The target, a fuselloviral protein from Sulfolobaceae: MSINKEKLGADKVIKNSLDYCDLYIIQKGDKVFLLYLFERRGYYYFKIMPEIVGKWEDCENVVYTAFGLFGFVSNQEELEQKIKEKIEVLMRNVST

The starting binder, an antibody Fv: VH: QITLKESGPTLVKPTQTLTLTCTVSGFSLTSYNVHWIRQPPGKALEWLGVIWHRGNTNYNAAFMSRLTITKDNSKNQVVLTMNNMDPVDTATYYCARSDPRMIFLDYWGQGTLVTVSS VL: DIQMTQSPSSLSASVGDRVTITCKASQDIMFIVAWYQQKPGKAPKLLIYDASYRETGVPDRFSGSGYGTDFTFTISSLQPEDIATYFCQQDFRRRLTFGQGTKLEIK

A model of the two together, with the target as the first chain:
Amino acid sequence: MSINKEKLGADKVIKNSLDYCDLYIIQKGDKVFLLYLFERRGYYYFKIMPEIVGKWEDCENVVYTAFGLFGFVSNQEELEQKIKEKIEVLMRNVST
Amino acid sequence: QITLKESGPTLVKPTQTLTLTCTVSGFSLTSYNVHWIRQPPGKALEWLGVIWHRGNTNYNAAFMSRLTITKDNSKNQVVLTMNNMDPVDTATYYCARSDPRMIFLDYWGQGTLVTVSS
Amino acid sequence: DIQMTQSPSSLSASVGDRVTITCKASQDIMFIVAWYQQKPGKAPKLLIYDASYRETGVPDRFSGSGYGTDFTFTISSLQPEDIATYFCQQDFRRRLTFGQGTKLEIK
């Protein structure tokens, strides 16, 4: 599965396949976001967060970070739209 | 169609090294993870460790000092090596697979009983 | 590591009864729980994954629910062939842990 940077309104998207999730590193403007995507049987769930201090390539960052936004979707078209919406929310909140 | 089968010695003396082989069929070791689990007689399941489809490993902390899991993708074999066996290690040993995206164990081998006694 | 505490440890019930088994996780694991059935002398068989989804071929009398730390497995109408030990398992972390099991017998 590949996430389209144009559909996210992002400048750059880098995919790292990890043990049981995919990490997407998303650059939009001067901000960097970490998206942890989990493909299940018949649905996807994800957590997207601002960049963190420490190791990014760890699917358990979903649990151990207190901030970020979750999403659940059943298909790829809905996935990209919901990710874009979450990025926009985070862009408002990352100014600190 | 999808099978896993454990093979190796059924009797091991204390302090010896146990080597068990899991032979798989119906799937590729480059596409699925394989776990080792044991069950002492009448007791709960104990997860020992996993070798991921990409070849990296993760072990139960209680066993990691004496446990090694390796594989040969071309031979469809996953190998458990456990050093310094003790009678408390007497158990049925299973291999089981998991999907790389999910780590629940959808196919299990039949298990092999390993007895550790002098 | 995440501990899974299962209750009860054993249970007797009659054919047709509703049976409920619980697992508590020592920390929040969302819905990342599986349930297994193990008949005597056999390897465990996966019944439920992600707390509530049945594996292919599993009868619909088996169900699961829960989120966070408290998880429930239910057999809606017990059948004679359901005599087994049932285990929960967390798969939220890279280190798997199992509940201690619930032995189910027919009265």

The site combined a target loop carrying L18, D19 and Y20, the basic pair R40 and R41, an aromatic strand surface of Y43, Y45, F70 and F72, and the helical residues E60, V63 and Y64. Initially, the heavy chain (HC) reached the loop, the light chain (LC) covered the aromatic surface and helix, and both met the arginines.

Binder residues carry HC or LC and are numbered sequentially along each chain; unprefixed residues belong to the target. All structures and effects on binding were computed predictions, not measurements. Each variant was built on and compared with the template, the best design so far.

## Variant 1: LC D50G

With LC D50G in place, the binder was predicted to underperform the template. LC D50, in CDR-L2, had formed a salt bridge with R40 and a hydrogen bond to Y43. Glycine has no side chain to supply either, which probably explained why the variant could not be placed reliably. The aspartate stayed.

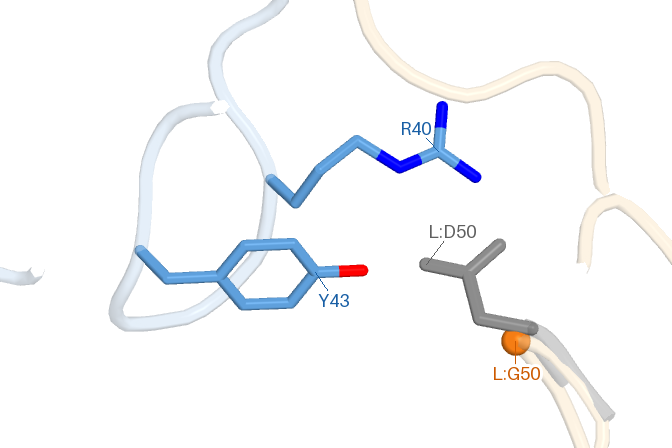
LC D50G laid onto the template's pose, with the old side chain gray, the new residue orange and target R40 and Y43 blue. These views use one predicted model apiece and draw its polar contacts as dashes; only those that persist from model to model count as bonds in the text.

## Variant 2: LC F92Y

Grafting LC F92Y onto the template improved its predicted grip. This CDR-L3 residue still rested against V63 but lost its backbone hydrogen bond to Y20, while neighbouring LC D91 gained a salt bridge with R40. The added hydroxyl had no evident partner, so the benefit may have been indirect. The variant became the template.

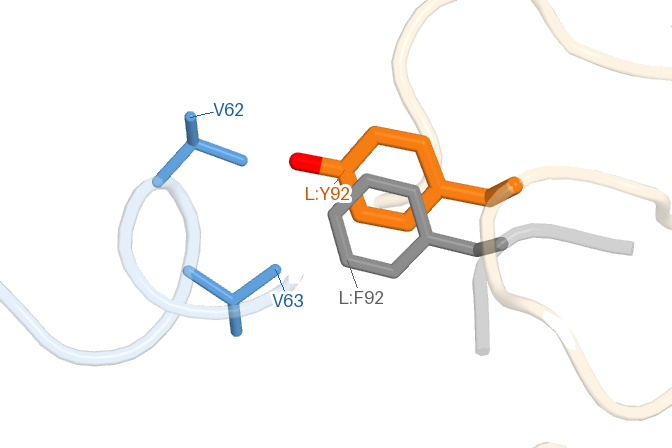
LC F92Y beside target V62 and V63.

## Variant 3: LC D50Y

The main point about LC D50Y was that it greatly weakened the modelled interaction, and it was rejected. No dependable binding arrangement emerged. Tyrosine can form hydrogen bonds, but it lacks the charge that paired with R40, and its ring may have fitted poorly beside Y43.

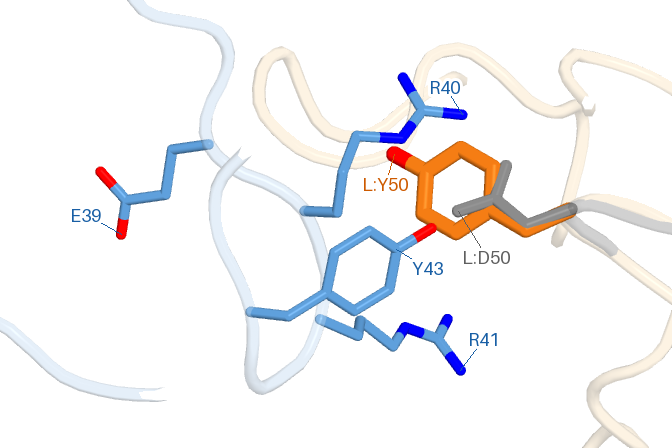
LC D50Y laid onto the template's pose, near target E39, R40, R41 and Y43.

## Variant 4: LC Y92V

For LC Y92V, predicted affinity was maintained. Valine kept the V63 contact and restored the backbone hydrogen bond to Y20. Elsewhere, LC M30 reached V62, but HC hydrogen bonds to S17 and D19 disappeared, as did packing between LC F31 and Y43. A ring thus seemed dispensable here, though the template kept tyrosine.

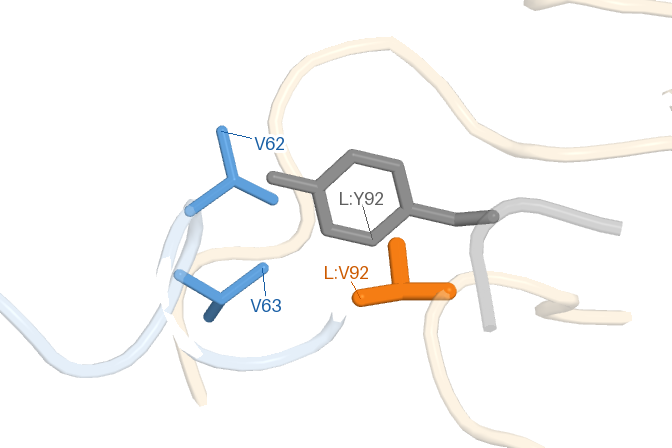
LC Y92V beside target V62 and V63.

## Variant 5: HC R101K

Computed affinity following HC R101K turned out essentially unchanged. In the template, this CDR-H3 arginine formed a salt bridge with D22. Lysine preserved it, adding contact with Y20 and a backbone hydrogen bond to R40, while LC D91 lost its bridge to R40. Either positive side chain apparently served, and arginine remained.

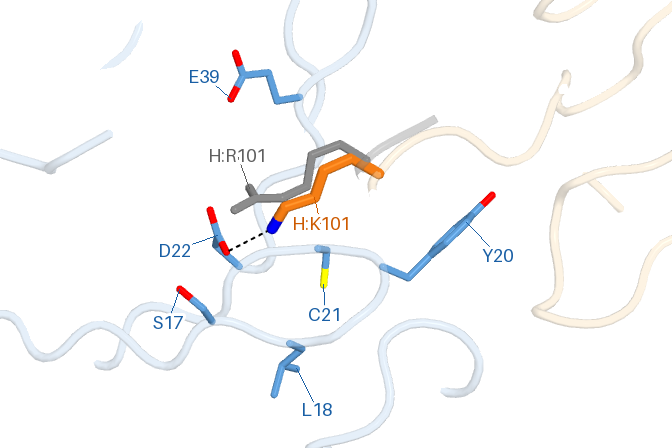
HC R101K among target S17, L18, Y20, C21, D22 and E39.

## Variant 6: HC W52L

As for HC W52L, the binder was expected to bind about as well as before. The CDR-H2 tryptophan had lain against D19 and Y20, which the smaller leucine only grazed. Nearby HC hydrogen bonds to S17 and D19 were lost, but new packing of HC R101 against Y20 may have compensated. The mutation was not carried forward.

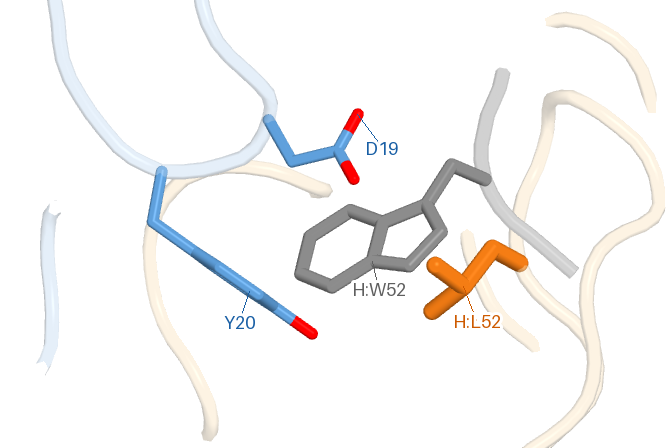
HC W52L beside target D19 and Y20.

## Variant 7: LC D50V

With LC D50V in place, predicted binding fell far below the template's, and the variant was dropped. Its position on the target was uncertain. Valine is close to aspartate in size but branched and nonpolar, suggesting that R40 and Y43 needed the carboxylate's chemistry more than its bulk.

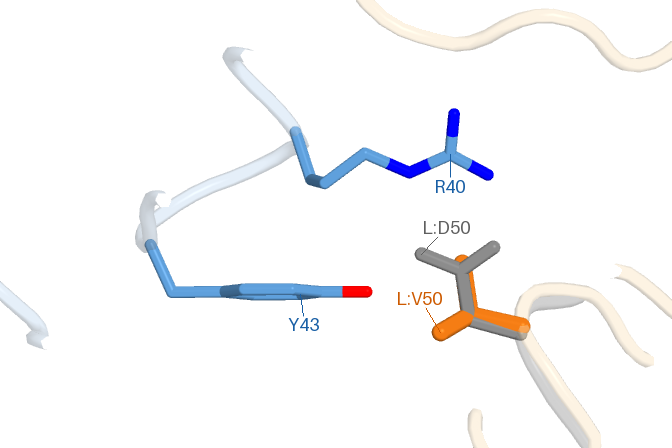
LC D50V laid onto the template's pose, near target R40 and Y43.

## Variant 8: LC F31W

Introducing LC F31W tightened the modelled grip. The CDR-L1 phenylalanine had contacted Y43, Y45 and F72. Tryptophan retained these, reached F70 and hydrogen-bonded to Y43, while HC R101 gained contact with Y20. LC Y92 lost V63, and LC R93 lost its hydrogen bond to Y64. The broader ring plausibly suited the aromatic surface in this pose, and it entered the template.

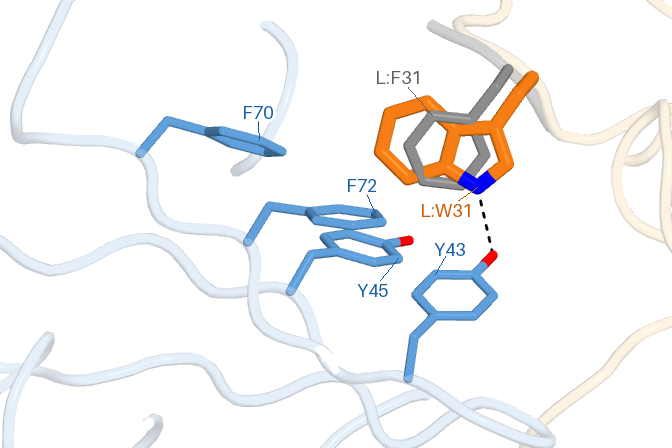
LC F31W against target Y43, Y45, F70 and F72.

## Variant 9: HC I103V and LC D50S/R94Y

Together, HC I103V and LC D50S/R94Y sharply weakened the predicted interaction. In the template, HC I103 and LC R94 both touched Y20, and LC R94 formed salt bridges with D19 and E60. The variant gave no trustworthy complex and was discarded. Removing the charges at LC 50 and LC 94 was a likely cause, but the individual effects could not be separated.

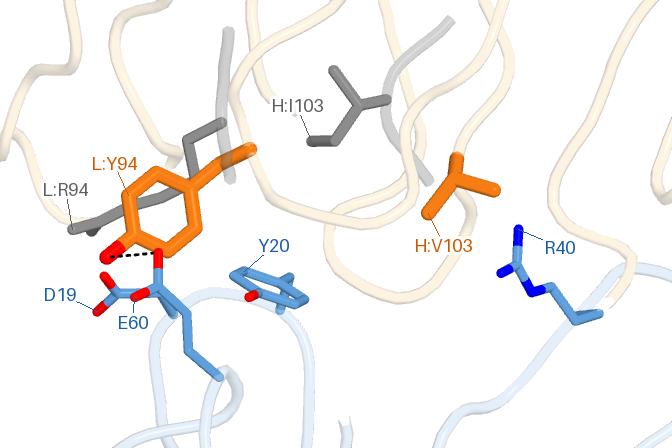
LC R94Y and HC I103V with target D19, Y20, R40 and E60.

## Variant 10: HC I103F

For HC I103F, predicted affinity improved. The CDR-H3 isoleucine had packed against Y20, whereas phenylalanine merely brushed R40, E60 and Y64 in a shifted pose. HC H53 gained a hydrogen bond to Y20 and HC D106 met R41. However, HC R97 approached the like-charged R41, and the losses included the HC R101 bridge to D22 and the LC W31 hydrogen bond to Y43. These contacts did not clearly explain the gain. The variant became the template.

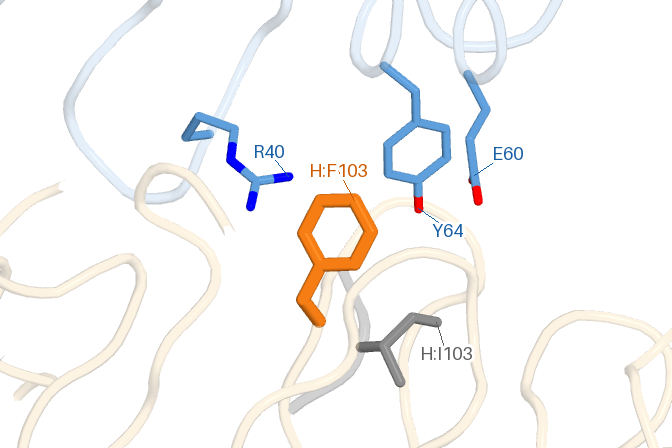
HC I103F near target R40, E60 and Y64, with the old binder laid onto the new pose.

## Variant 11: LC M30E

Computed affinity following LC M30E turned out far lower. The CDR-L1 methionine had nestled against V63, Y64 and F70. Burying a charge on this largely nonpolar patch would probably be costly, and the variant found no convincing placement. Methionine was retained.

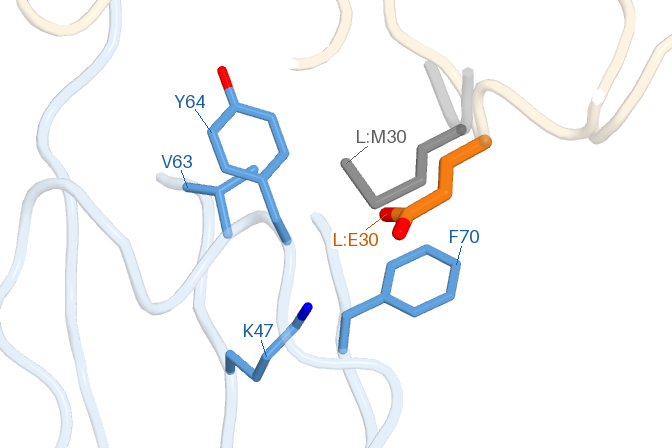
LC M30E near target K47, V63, Y64 and F70.

## Variant 12: HC R97K and LC Y53W/Y92R

As for HC R97K with LC Y53W/Y92R, the binder ended up with better predicted binding. HC K97, in CDR-H3, made no stable target contact, possibly relieving repulsion from R41. LC W53 in CDR-L2 kept its predecessor's packing against Y43, as LC R92 did against Y64.

The pose shifted again. HC W52 regained D19 and Y20, and HC R101 hydrogen-bonded to the L18 backbone, while HC H53 lost Y20, HC D106 lost R41 and LC M30 lost F70. No mutation could be credited alone, and all three entered the template.

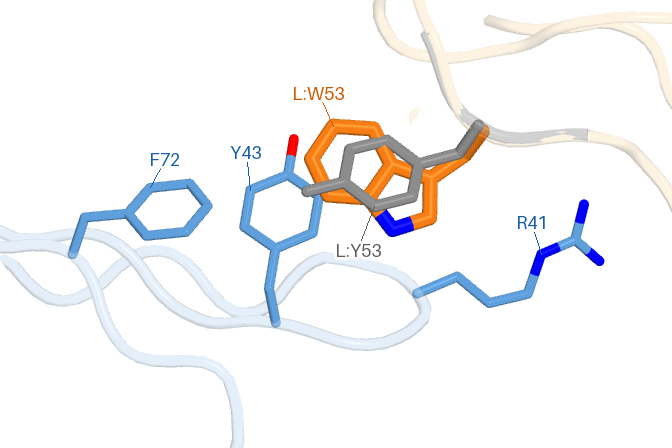
LC Y53W near target R41, Y43 and F72, with the old binder laid onto the new pose.

## Variant 13: LC W31F

With LC W31F in place, the binder was predicted to roughly match the template. Phenylalanine still covered Y43 and Y45 but gave up F70 and the Y43 hydrogen bond, and LC I32 lost contact with R40. Tryptophan's earlier advantage therefore seemed to depend on the surrounding sequence or pose. The template was unchanged.

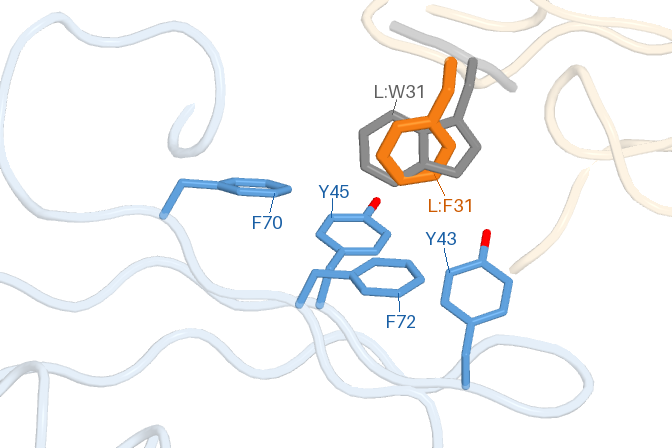
LC W31F with target Y43, Y45, F70 and F72.

## Variant 14: LC M30W

Grafting LC M30W onto the template loosened its modelled grip. Tryptophan kept methionine's contacts with Y45, V63 and Y64 and added F70, but LC D28 lost its packing and backbone hydrogen bond with Y64. The rigid ring may have disturbed the neighbouring loop where flexible methionine had fitted. The mutation was rejected.

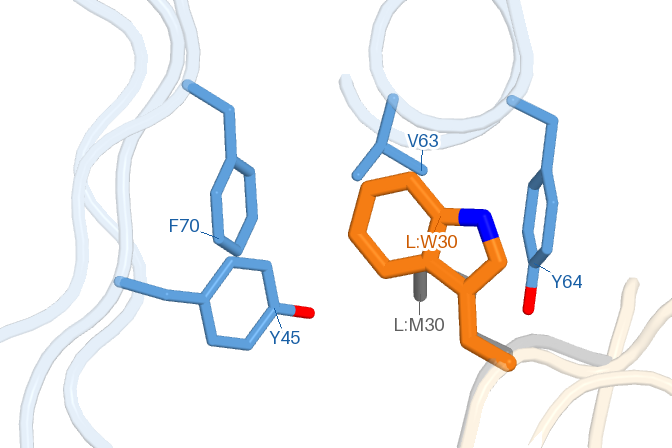
LC M30W against target Y45, V63, Y64 and F70.

## Variant 15: LC D50V/E55D/R92F

The effect of LC D50V/E55D/R92F was a much weaker predicted interaction, with no reliable binding geometry. LC D50V again removed the partner of R40 and Y43, LC E55D shortened the side chain bridging to R41, and LC R92F replaced a residue lying against Y64. LC D50V had been very damaging alone and may have sufficed, leaving the other effects unknown. None was kept.

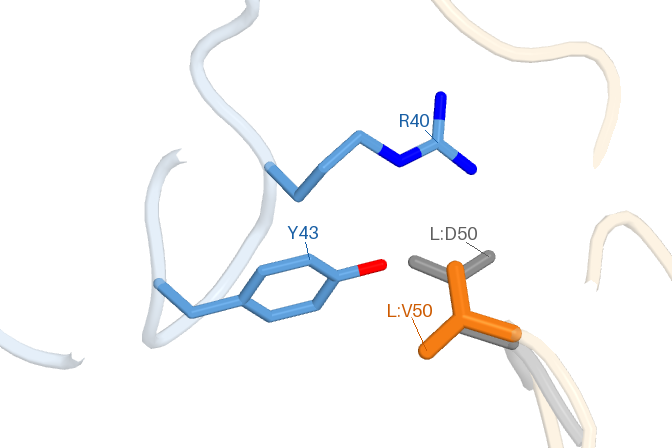
LC D50V laid onto the template's pose, near target R40 and Y43.

## The resulting design

Variant 12 was the best overall, with predicted binding far better than the start's and a moderately confident interface. Relative to the start, it carried HC R97K/I103F and LC F31W/Y53W/F92R.

Its sequence: VH: QITLKESGPTLVKPTQTLTLTCTVSGFSLTSYNVHWIRQPPGKALEWLGVIWHRGNTNYNAAFMSRLTITKDNSKNQVVLTMNNMDPVDTATYYCAKSDPRMFFLDYWGQGTLVTVSS VL: DIQMTQSPSSLSASVGDRVTITCKASQDIMWIVAWYQQKPGKAPKLLIYDASWRETGVPDRFSGSGYGTDFTFTISSLQPEDIATYFCQQDRRRRLTFGQGTKLEIK

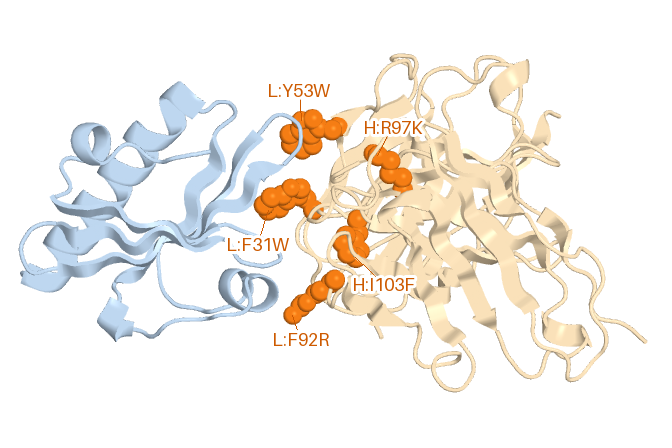
The final complex, with the target pale blue, the binder pale orange and side chains that differ from the start as orange spheres.

The predictions most consistently favored aspartate at LC 50, facing R40 and Y43. The adjacent R41 was met by acidic LC E55 and aromatic LC Y49 and HC F104. Across the strand surface and helix, they favored an aromatic residue at LC 31 and flexible, nonpolar methionine at LC 30, while LC 92 accepted varied side chains.

Around the target loop, the favored design offered positive charges: HC 101 paired with D22, where lysine had also served, and LC R94 with D19 and D58. Phenylalanine was preferred to isoleucine at HC 103 and finally lay against Y20, as did HC W52, whose ring had seemed replaceable. The changes to avoid, on these predictions, were loss of the LC 50 carboxylate, a negative charge or bulky ring at LC 30 and, more tentatively, a positive charge close to R41.